Mutations in a minibinder directed at a YdhG-like protein

The target is a YdhG-like domain-containing protein from Sphingomonadales, possibly represented here by a single domain. Its site combines β-strands with neighbouring loops, and the binder is a helical chain of 63 residues. Every structure and binding outcome below is computed, and nothing has been measured.

Target sequence: MQRNPKVDAYIARQADFAQPILKHVRDLAHDALPDGEEVLKWGMPYFTVNGKNAVGMAAFKEHASVMVCSTVTAGGGMGNFGKLTAIDELPGDEDLMQQFRDSAVAVQSPKTSKPKPKAALDTPSDLANAIDSTAGARAVFDGFTDAQRRDYIDWITSAKREATREKRVAQAAEWIGEGKRRNWKYENC

Starting binder sequence: PPSDAQAIFDEVFAELSKKDPGFTKEELESNKQVRRMMPFAAEMDREEAFRMIRELLADLMAQ

Here is the predicted structure of the unmutated complex.
Amino acid sequence: MQRNPKVDAYIARQADFAQPILKHVRDLAHDALPDGEEVLKWGMPYFTVNGKNAVGMAAFKEHASVMVCSTVTAGGGMGNFGKLTAIDELPGDEDLMQQFRDSAVAVQSPKTSKPKPKAALDTPSDLANAIDSTAGARAVFDGFTDAQRRDYIDWITSAKREATREKRVAQAAEWIGEGKRRNWKYENC
Amino acid sequence: PPSDAQAIFDEVFAELSKKDPGFTKEELESNKQVRRMMPFAAEMDREEAFRMIRELLADLMAQ
Repeated sequence: MQRNPKVDAYIARQADFAQPILKHVRDLAHDALPDGEEVLKWGMPYFTVNGKNAVGMAAFKEHASVMVCSTVTAGGGMGNFGKLTAIDELPGDEDLMQQFRDSAVAVQSPKTSKPKPKAALDTPSDLANAIDSTAGARAVFDGFTDAQRRDYIDWITSAKREATREKRVAQAAEWIGEGKRRNWKYENC
Repeated sequence: PPSDAQAIFDEVFAELSKKDPGFTKEELESNKQVRRMMPFAAEMDREEAFRMIRELLADLMAQ
């Protein structure tokens, strides 16, 4: 793995306690991911394989964090191993490198990605008819992004029963006529 | 201070949404990458958090 001067500079500007931690993680990432790249993303170092983030690291005023990108981290800026102040708070080197290798494999898997995009965005005819029958809804729906239209379409087409689909179409037309997106009520709680 | 991260997010969103109105704030707040990165923004000073959030949201809105 080539060293990136931007990552060198990132490490060099961190607090004295953190620099050894970041250098250690970098050395292990190089050994575990020989075909990877070092990049700076969102102000933090990442180690990528085929353009996918496999390992991330950062330092803050009083701790460092290490991210194994195939897994969900706990909140609070802790990364996968908590708020680090010393190397000995990390797993042993072989265990950590194995987690890096497993992360690189997992982040390249199609099963860890979002559902495949559909080749074309088609509005079902029952939804289109309901939109056309609802005052103001056509202008609102045509003003949505493809993502916003897909949210409604996927919700409707995921219904297993016709009665459920009919209810969702009616509800969608009503919400669209009110200028509302599919997830307007539920997503910020 | 940690309380500033949401205020910075709101400010960056208001700026970026003027040029690209295709997203709600709520859609971006629920995005998995945003949820992963906001705890780290809370550990940064204001200037660092602003640059990180601006880069993150610009990347997401360009997709």

Initially, binder helix 3 lies against target Trp42, Met44, Phe60 and Met67, with binder Glu43 forming a salt bridge to target Lys83. Helix 4 also meets Trp42. Mutations always refer to the binder. Each round modifies, and is compared with, the best design so far, called the reference.

Round 1. Following R36M, predicted affinity for the target increases. In helix 3, Arg36 hydrogen-bonds to the backbone of target Cys69, whereas the flexible, nonpolar methionine packs against target Val72, Ala74 and Cys189. The pose shifts, bringing binder Gln33 and Leu60 onto target Tyr186 and binder Phe40 onto target Met78, while binder Pro39 leaves target Gly76. The gain may owe as much to this repositioning as to methionine itself. R36M enters the reference.

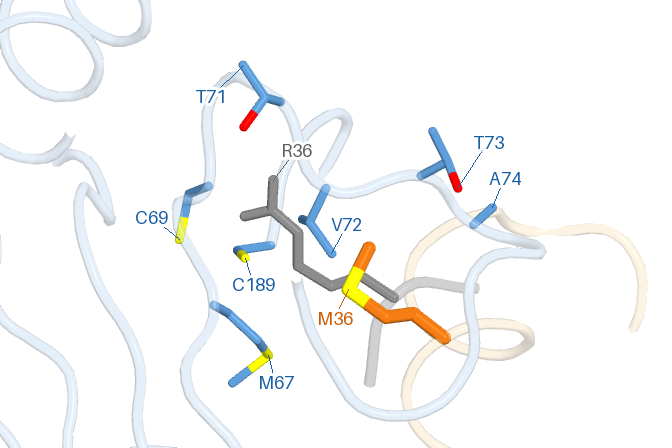
R36M near target Val72, Ala74 and Cys189, with the old side chain gray, the new one orange and target residues blue. Throughout, dashed lines are the polar contacts of just the one model drawn; only those that persist from model to model count as bonds in the text.

Round 2. Against the reference, Q33M is predicted to give a poorer binder. Glutamine and methionine at this helix 3 position both touch target Trp42, Tyr186 and Cys189. Removing the polar amide brings no new partner, and the contacts do not explain the decline. The reference stands.

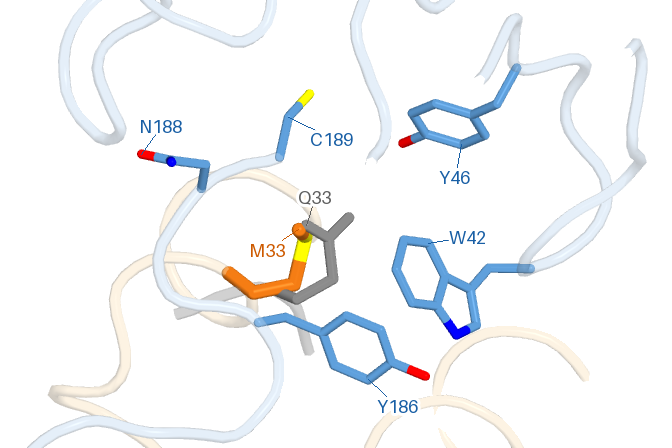
Q33M with target Trp42, Tyr186 and Cys189.

Round 3. The mutant Q33M/L56F is classed as affinity-reducing in the prediction. Phe56, in helix 4, packs on target Trp42 as leucine does, so its ring gains no further partner. Met33 keeps target Trp42 and Cys189 but lacks the Tyr186 contact, and binder Glu43 loses its salt bridge to target Lys83. These losses may account for the result, and neither mutation is kept.

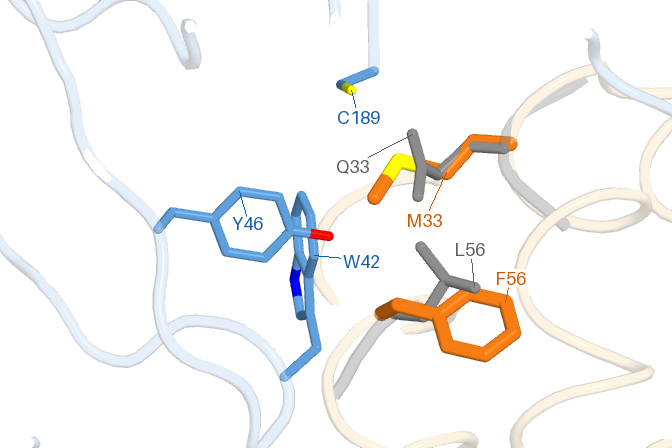
Q33M/L56F near target Trp42, Tyr46 and Cys189, with the old binder laid onto the new pose.

Round 4. With F40D/E43D/M44F, predicted affinity falls sharply, and the binder cannot be placed reliably. In the reference, Phe40 of helix 3 covers target Met44, Phe60, Ser65, Met67 and Met78, a largely nonpolar patch ill suited to a charged aspartate. Asp43 has less reach than glutamate toward target Lys83, and Phe44 stiffens a loop side chain that touches target Phe60. The individual effects cannot be separated, and all are discarded.

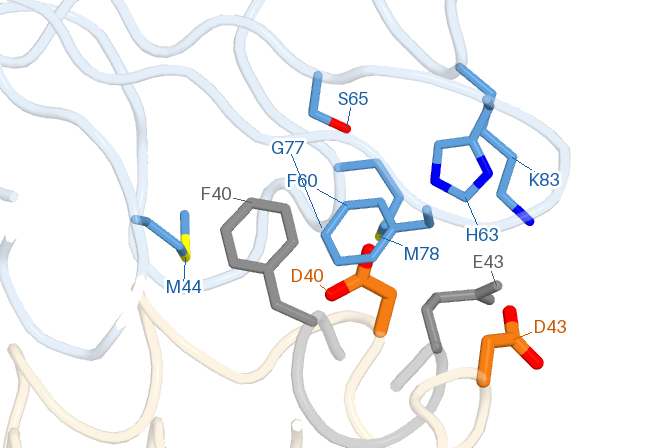
F40D and E43D near target Met44, Phe60 and Lys83, with the variant laid onto the earlier design's pose.

Round 5. L56F alone is predicted to make a far poorer binder than the reference. Leu56 rests on target Trp42, but the variant yields no dependable pose. The larger ring may be hard to accommodate in this sequence, although round 3 shows that it can reach Trp42 when Met33 is present. The reference is unchanged.

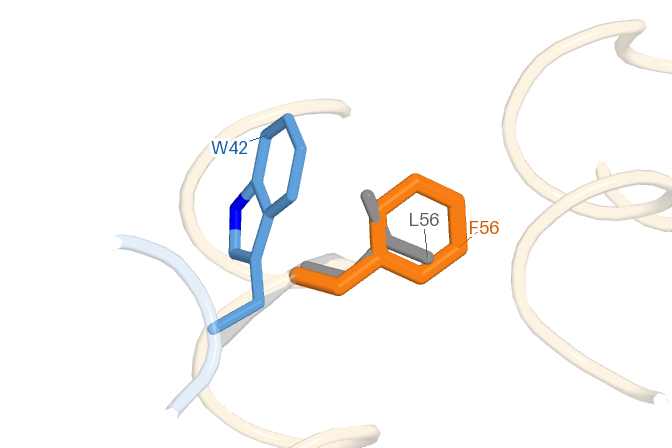
L56F beside target Trp42, with the variant laid onto the earlier design's pose.

Round 6. The computation classes M37F/D59G as strongly affinity-reducing, with the pose left uncertain. Met37 in helix 3 fits against target Trp42 and Met44, where a rigid ring may adapt less well. Asp59 in helix 4 hydrogen-bonds to target Trp42 and touches Tyr186; glycine removes that side chain and tends to destabilize helices. Either mutation could be responsible, and both are dropped.

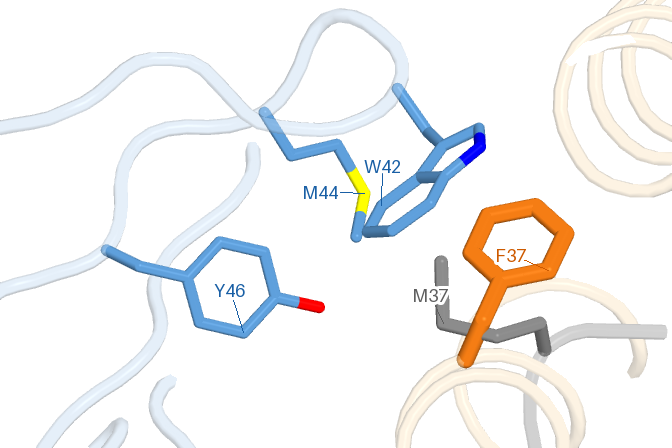
M37F with target Trp42, Met44 and Tyr46.

Round 7. Modelled affinity rises following Q33M/P39L/L56F. Pro39 in helix 3 only grazes target Gly77 and Met78, whereas leucine packs against Gly77. Met33 keeps the partners of glutamine, and Phe56 reaches target Tyr186 as well as Trp42. Binder Asn31 gains a hydrogen bond to the target Tyr186 backbone, binder Asp59 a salt bridge to target Lys185, and binder Met52 a contact with target Met44, while binder Phe40 leaves target Ser65. Only P39L distinguishes this variant from that of round 3, so it makes the difference in this background, perhaps because replacing proline lets helix 3 settle more favorably. All three mutations are carried forward.

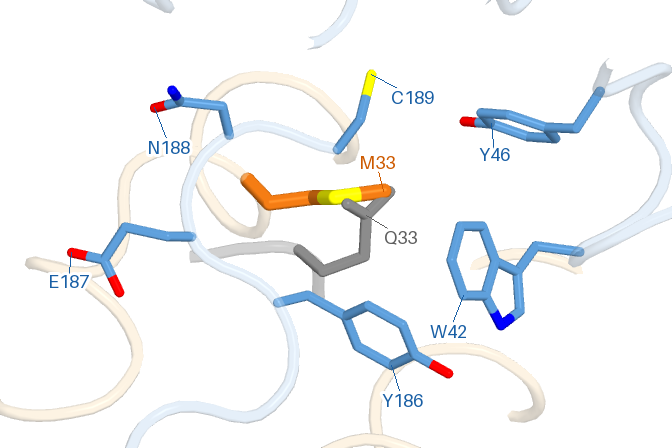
Q33M with target Trp42, Tyr186, Glu187 and Cys189.

Round 8. Relative to the reference, P1G/M36R is predicted to yield a better binder. Neither residue at the binder's N-terminus makes a lasting target contact. Met36 by now packs on target Met67 and Val72; the restored arginine keeps Val72 and hydrogen-bonds to the backbone of target Asn188. Binder Lys32 also gains packing with target Glu187, and binder Met33 a backbone-to-backbone hydrogen bond with it. Arginine plausibly suits the shifted pose because it has a different partner than at the start, though a contribution from P1G cannot be excluded. Both mutations join the reference.

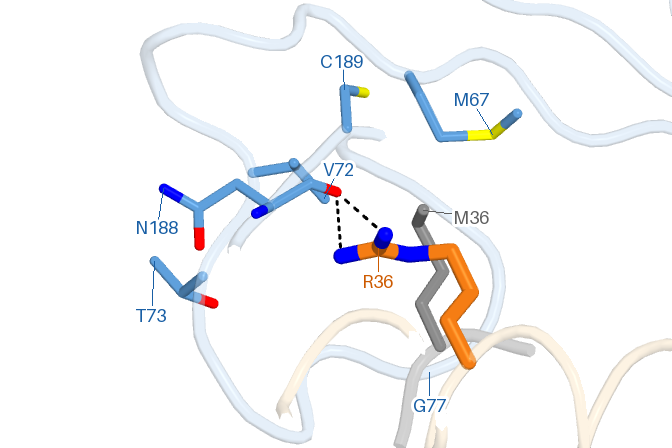
M36R with target Met67, Val72 and Asn188.

Round 9. The mutant E27K/M52K/D59G ranks as strongly affinity-reducing in the prediction, and no reliable pose emerges. Glu27 in helix 2 lies against target Trp184, and lysine reverses its charge. Lys52 puts a charge where methionine, in helix 4, covers target Trp42 and Met44. Gly59 cannot supply the aspartate's hydrogen bonds to target Trp42 and Tyr186 or its salt bridge to Lys185. Any of these could matter, and none is retained.

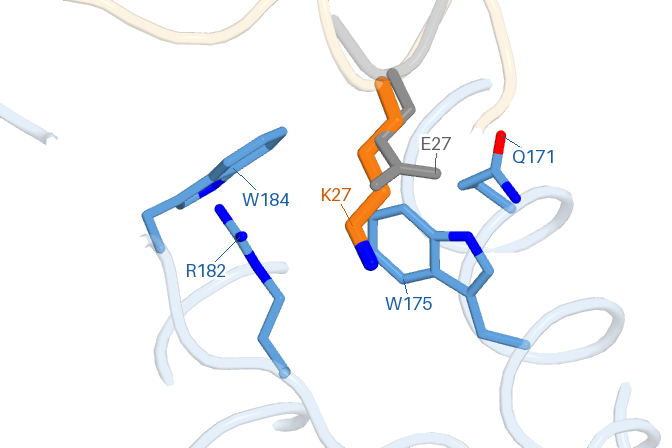
E27K near target Arg182 and Trp184, with the variant laid onto the earlier design's pose.

Round 10. After E27A/R36N/E43L, computed affinity drops steeply and the binder's placement becomes uncertain. Ala27 offers less surface to target Trp184, and Asn36 is probably too short to bridge target Val72 and the Asn188 backbone as arginine does. Leucine might still pack where Glu43 meets target Phe60 and His63, but cannot form the salt bridge to Lys83. The cost cannot be assigned to one mutation, and the reference stays.

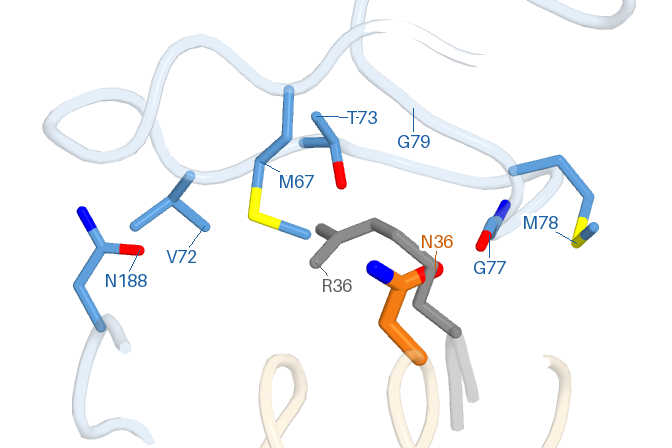
R36N with target Val72, Thr73 and Asn188.

Round 11. M44Y/F56V/D59V is expected to leave a much poorer binder than the reference, and the model finds no trustworthy pose. Tyr44 places a bulky ring where methionine touches target Phe60. Val56 is much smaller than the phenylalanine spanning target Trp42 and Tyr186, and Val59 lacks the carboxylate that bonds to those residues and Lys185. The β-branched valines may also weaken helix 4. The set is rejected.

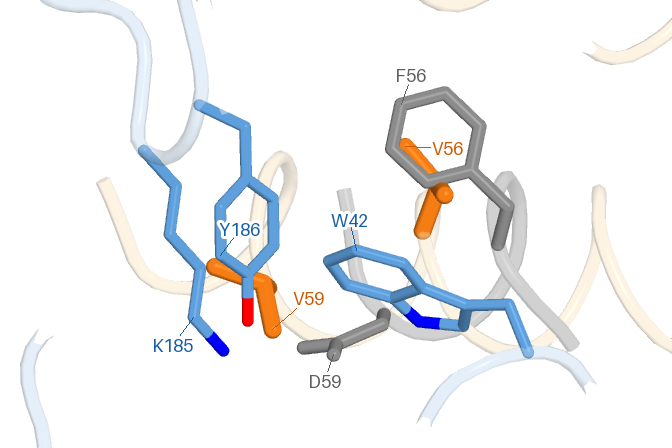
D59V and F56V near target Trp42, Lys185 and Tyr186, with the variant laid onto the earlier design's pose.

Round 12. The predicted classification of G22R/E27Q/M52L is affinity-reducing. Loop position 22 has no persistent target contact with either residue, and Gln27 preserves the packing on target Trp184. Leu52 keeps target Trp42 but loses Met44, consistent with its shorter reach. Binder Asn31 also loses its hydrogen bond to target Tyr186, while binder Lys32 and Met33 leave target Ala74 and Trp42, respectively. The interface thins without a single identifiable cause, and the reference is retained.

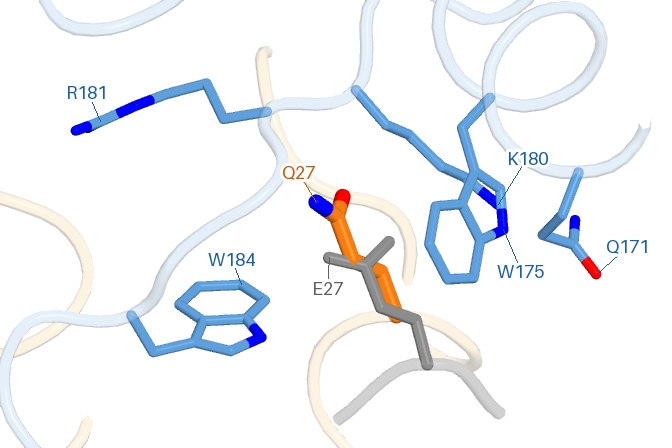
E27Q with target Gln171, Trp175 and Trp184.

Round 13. Predicted affinity decreases greatly following K32R/R36F/M52V. In helix 3, Arg32 hydrogen-bonds to target Asn188 but gives up lysine's packing on Ala74 and Glu187. Phe36 packs along target Val72, Thr73 and Ala74, yet cannot donate a side-chain hydrogen bond to the Asn188 backbone. Val52, like leucine, keeps target Trp42 and loses Met44. The links from binder Asn31, Met33 and Glu43 to target Tyr186, Glu187 and Lys83, respectively, also break. The new contacts apparently fail to offset these polar losses, and nothing is carried forward.

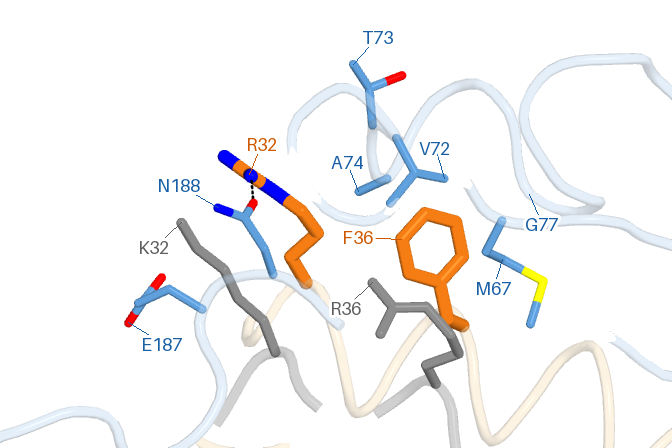
R36F and K32R with target Val72, Ala74, Glu187 and Asn188.

Round 14. Compared with the reference, F56K is predicted to produce a far poorer binder. Lysine still touches target Trp42 but loses Tyr186. Binder Asn31 and Met33 also disengage from target Tyr186, and binder Lys32 from target Glu187; a new salt bridge between binder Glu27 and target Arg182 does not compensate. This single mutation suggests that, in the present background, the ring helps hold the target's C-terminal loop against the binder. Phe56 is kept.

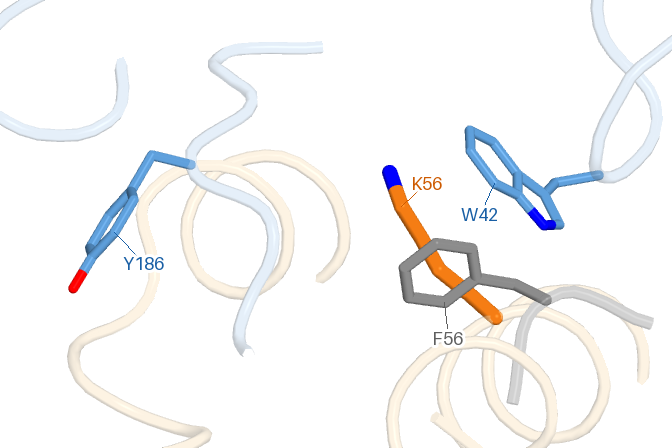
F56K with target Trp42 and Tyr186.

Round 15. The mutant F23M/F40Y/F56T is computed to be strongly affinity-reducing, and it adopts a different pose. Loop residue Phe23 packs on target Trp184, whereas methionine merely brushes target Arg168. Tyr40 keeps target Met44 and Phe60 but exchanges Met67 and Met78 for Trp42 and Gly77, possibly because its hydroxyl suits the nonpolar patch poorly. The small Thr56 scarcely reaches target Trp42 and Tyr186. Several aromatic contacts change together, so their shares are unknown. The reference stands.

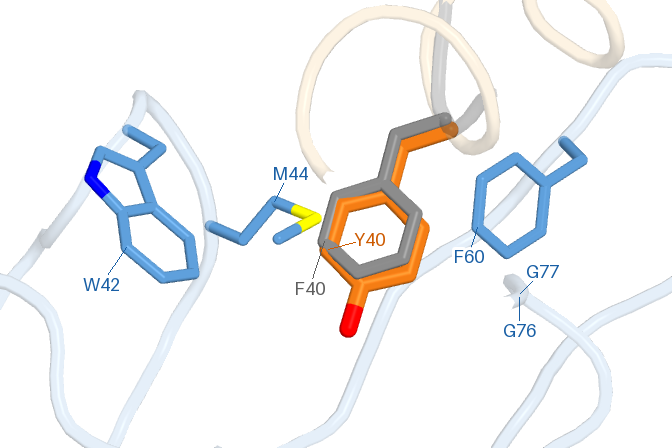
F40Y near target Trp42, Met44, Phe60 and Gly77, with the old binder laid onto the new pose.

The best design overall is that of round 8, which has a confidently modelled interface and is predicted to bind far better than the start. Its net mutations are P1G/Q33M/P39L/L56F, position 36 having returned to arginine.

Final binder sequence: GPSDAQAIFDEVFAELSKKDPGFTKEELESNKMVRRMMLFAAEMDREEAFRMIREFLADLMAQ

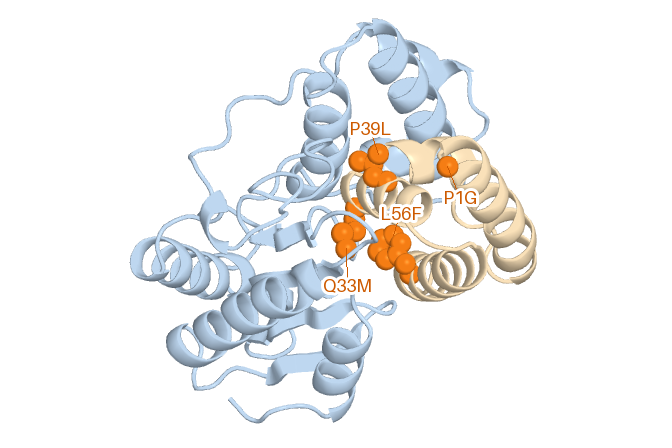
The whole final complex, with the target pale blue, the binder pale orange and side chains that differ from the start shown as orange spheres.

For this target, the predictions favor nonpolar coverage of the central site. Binder Phe40 lies over target Met44, Phe60, Met67 and Met78, with binder Met44 beside it on Phe60, while the flexible binder Met37 and Met52 span target Trp42 and Met44. Binder Met33 and Phe56 link target Trp42 to Tyr186, but are favored only in the company of Leu39 in place of proline.

They also favor a hold on the target's C-terminal loop. Binder Phe23, Glu27, Leu28 and Leu60 pack around target Trp184, and binder Asn31, Met33 and Arg36 hydrogen-bond to the backbone of target Tyr186, Glu187 and Asn188, respectively. Acidic side chains suit binder positions 43 and 59, where glutamate pairs with target Lys83 and aspartate with target Lys185.

The predictions argue most directly against lysine at binder position 56. On weaker evidence, drawn from combined mutations, they disfavor small residues at 56, charged or hydroxyl-bearing residues at 40, shorter or charged residues at 52, aromatic rings at 37 and 44, and loss of the acids at 43 and 59. Preferences at 33, 36 and 56 depend on the surrounding sequence and pose, so a mutation disfavored in one background may be worth retesting in another.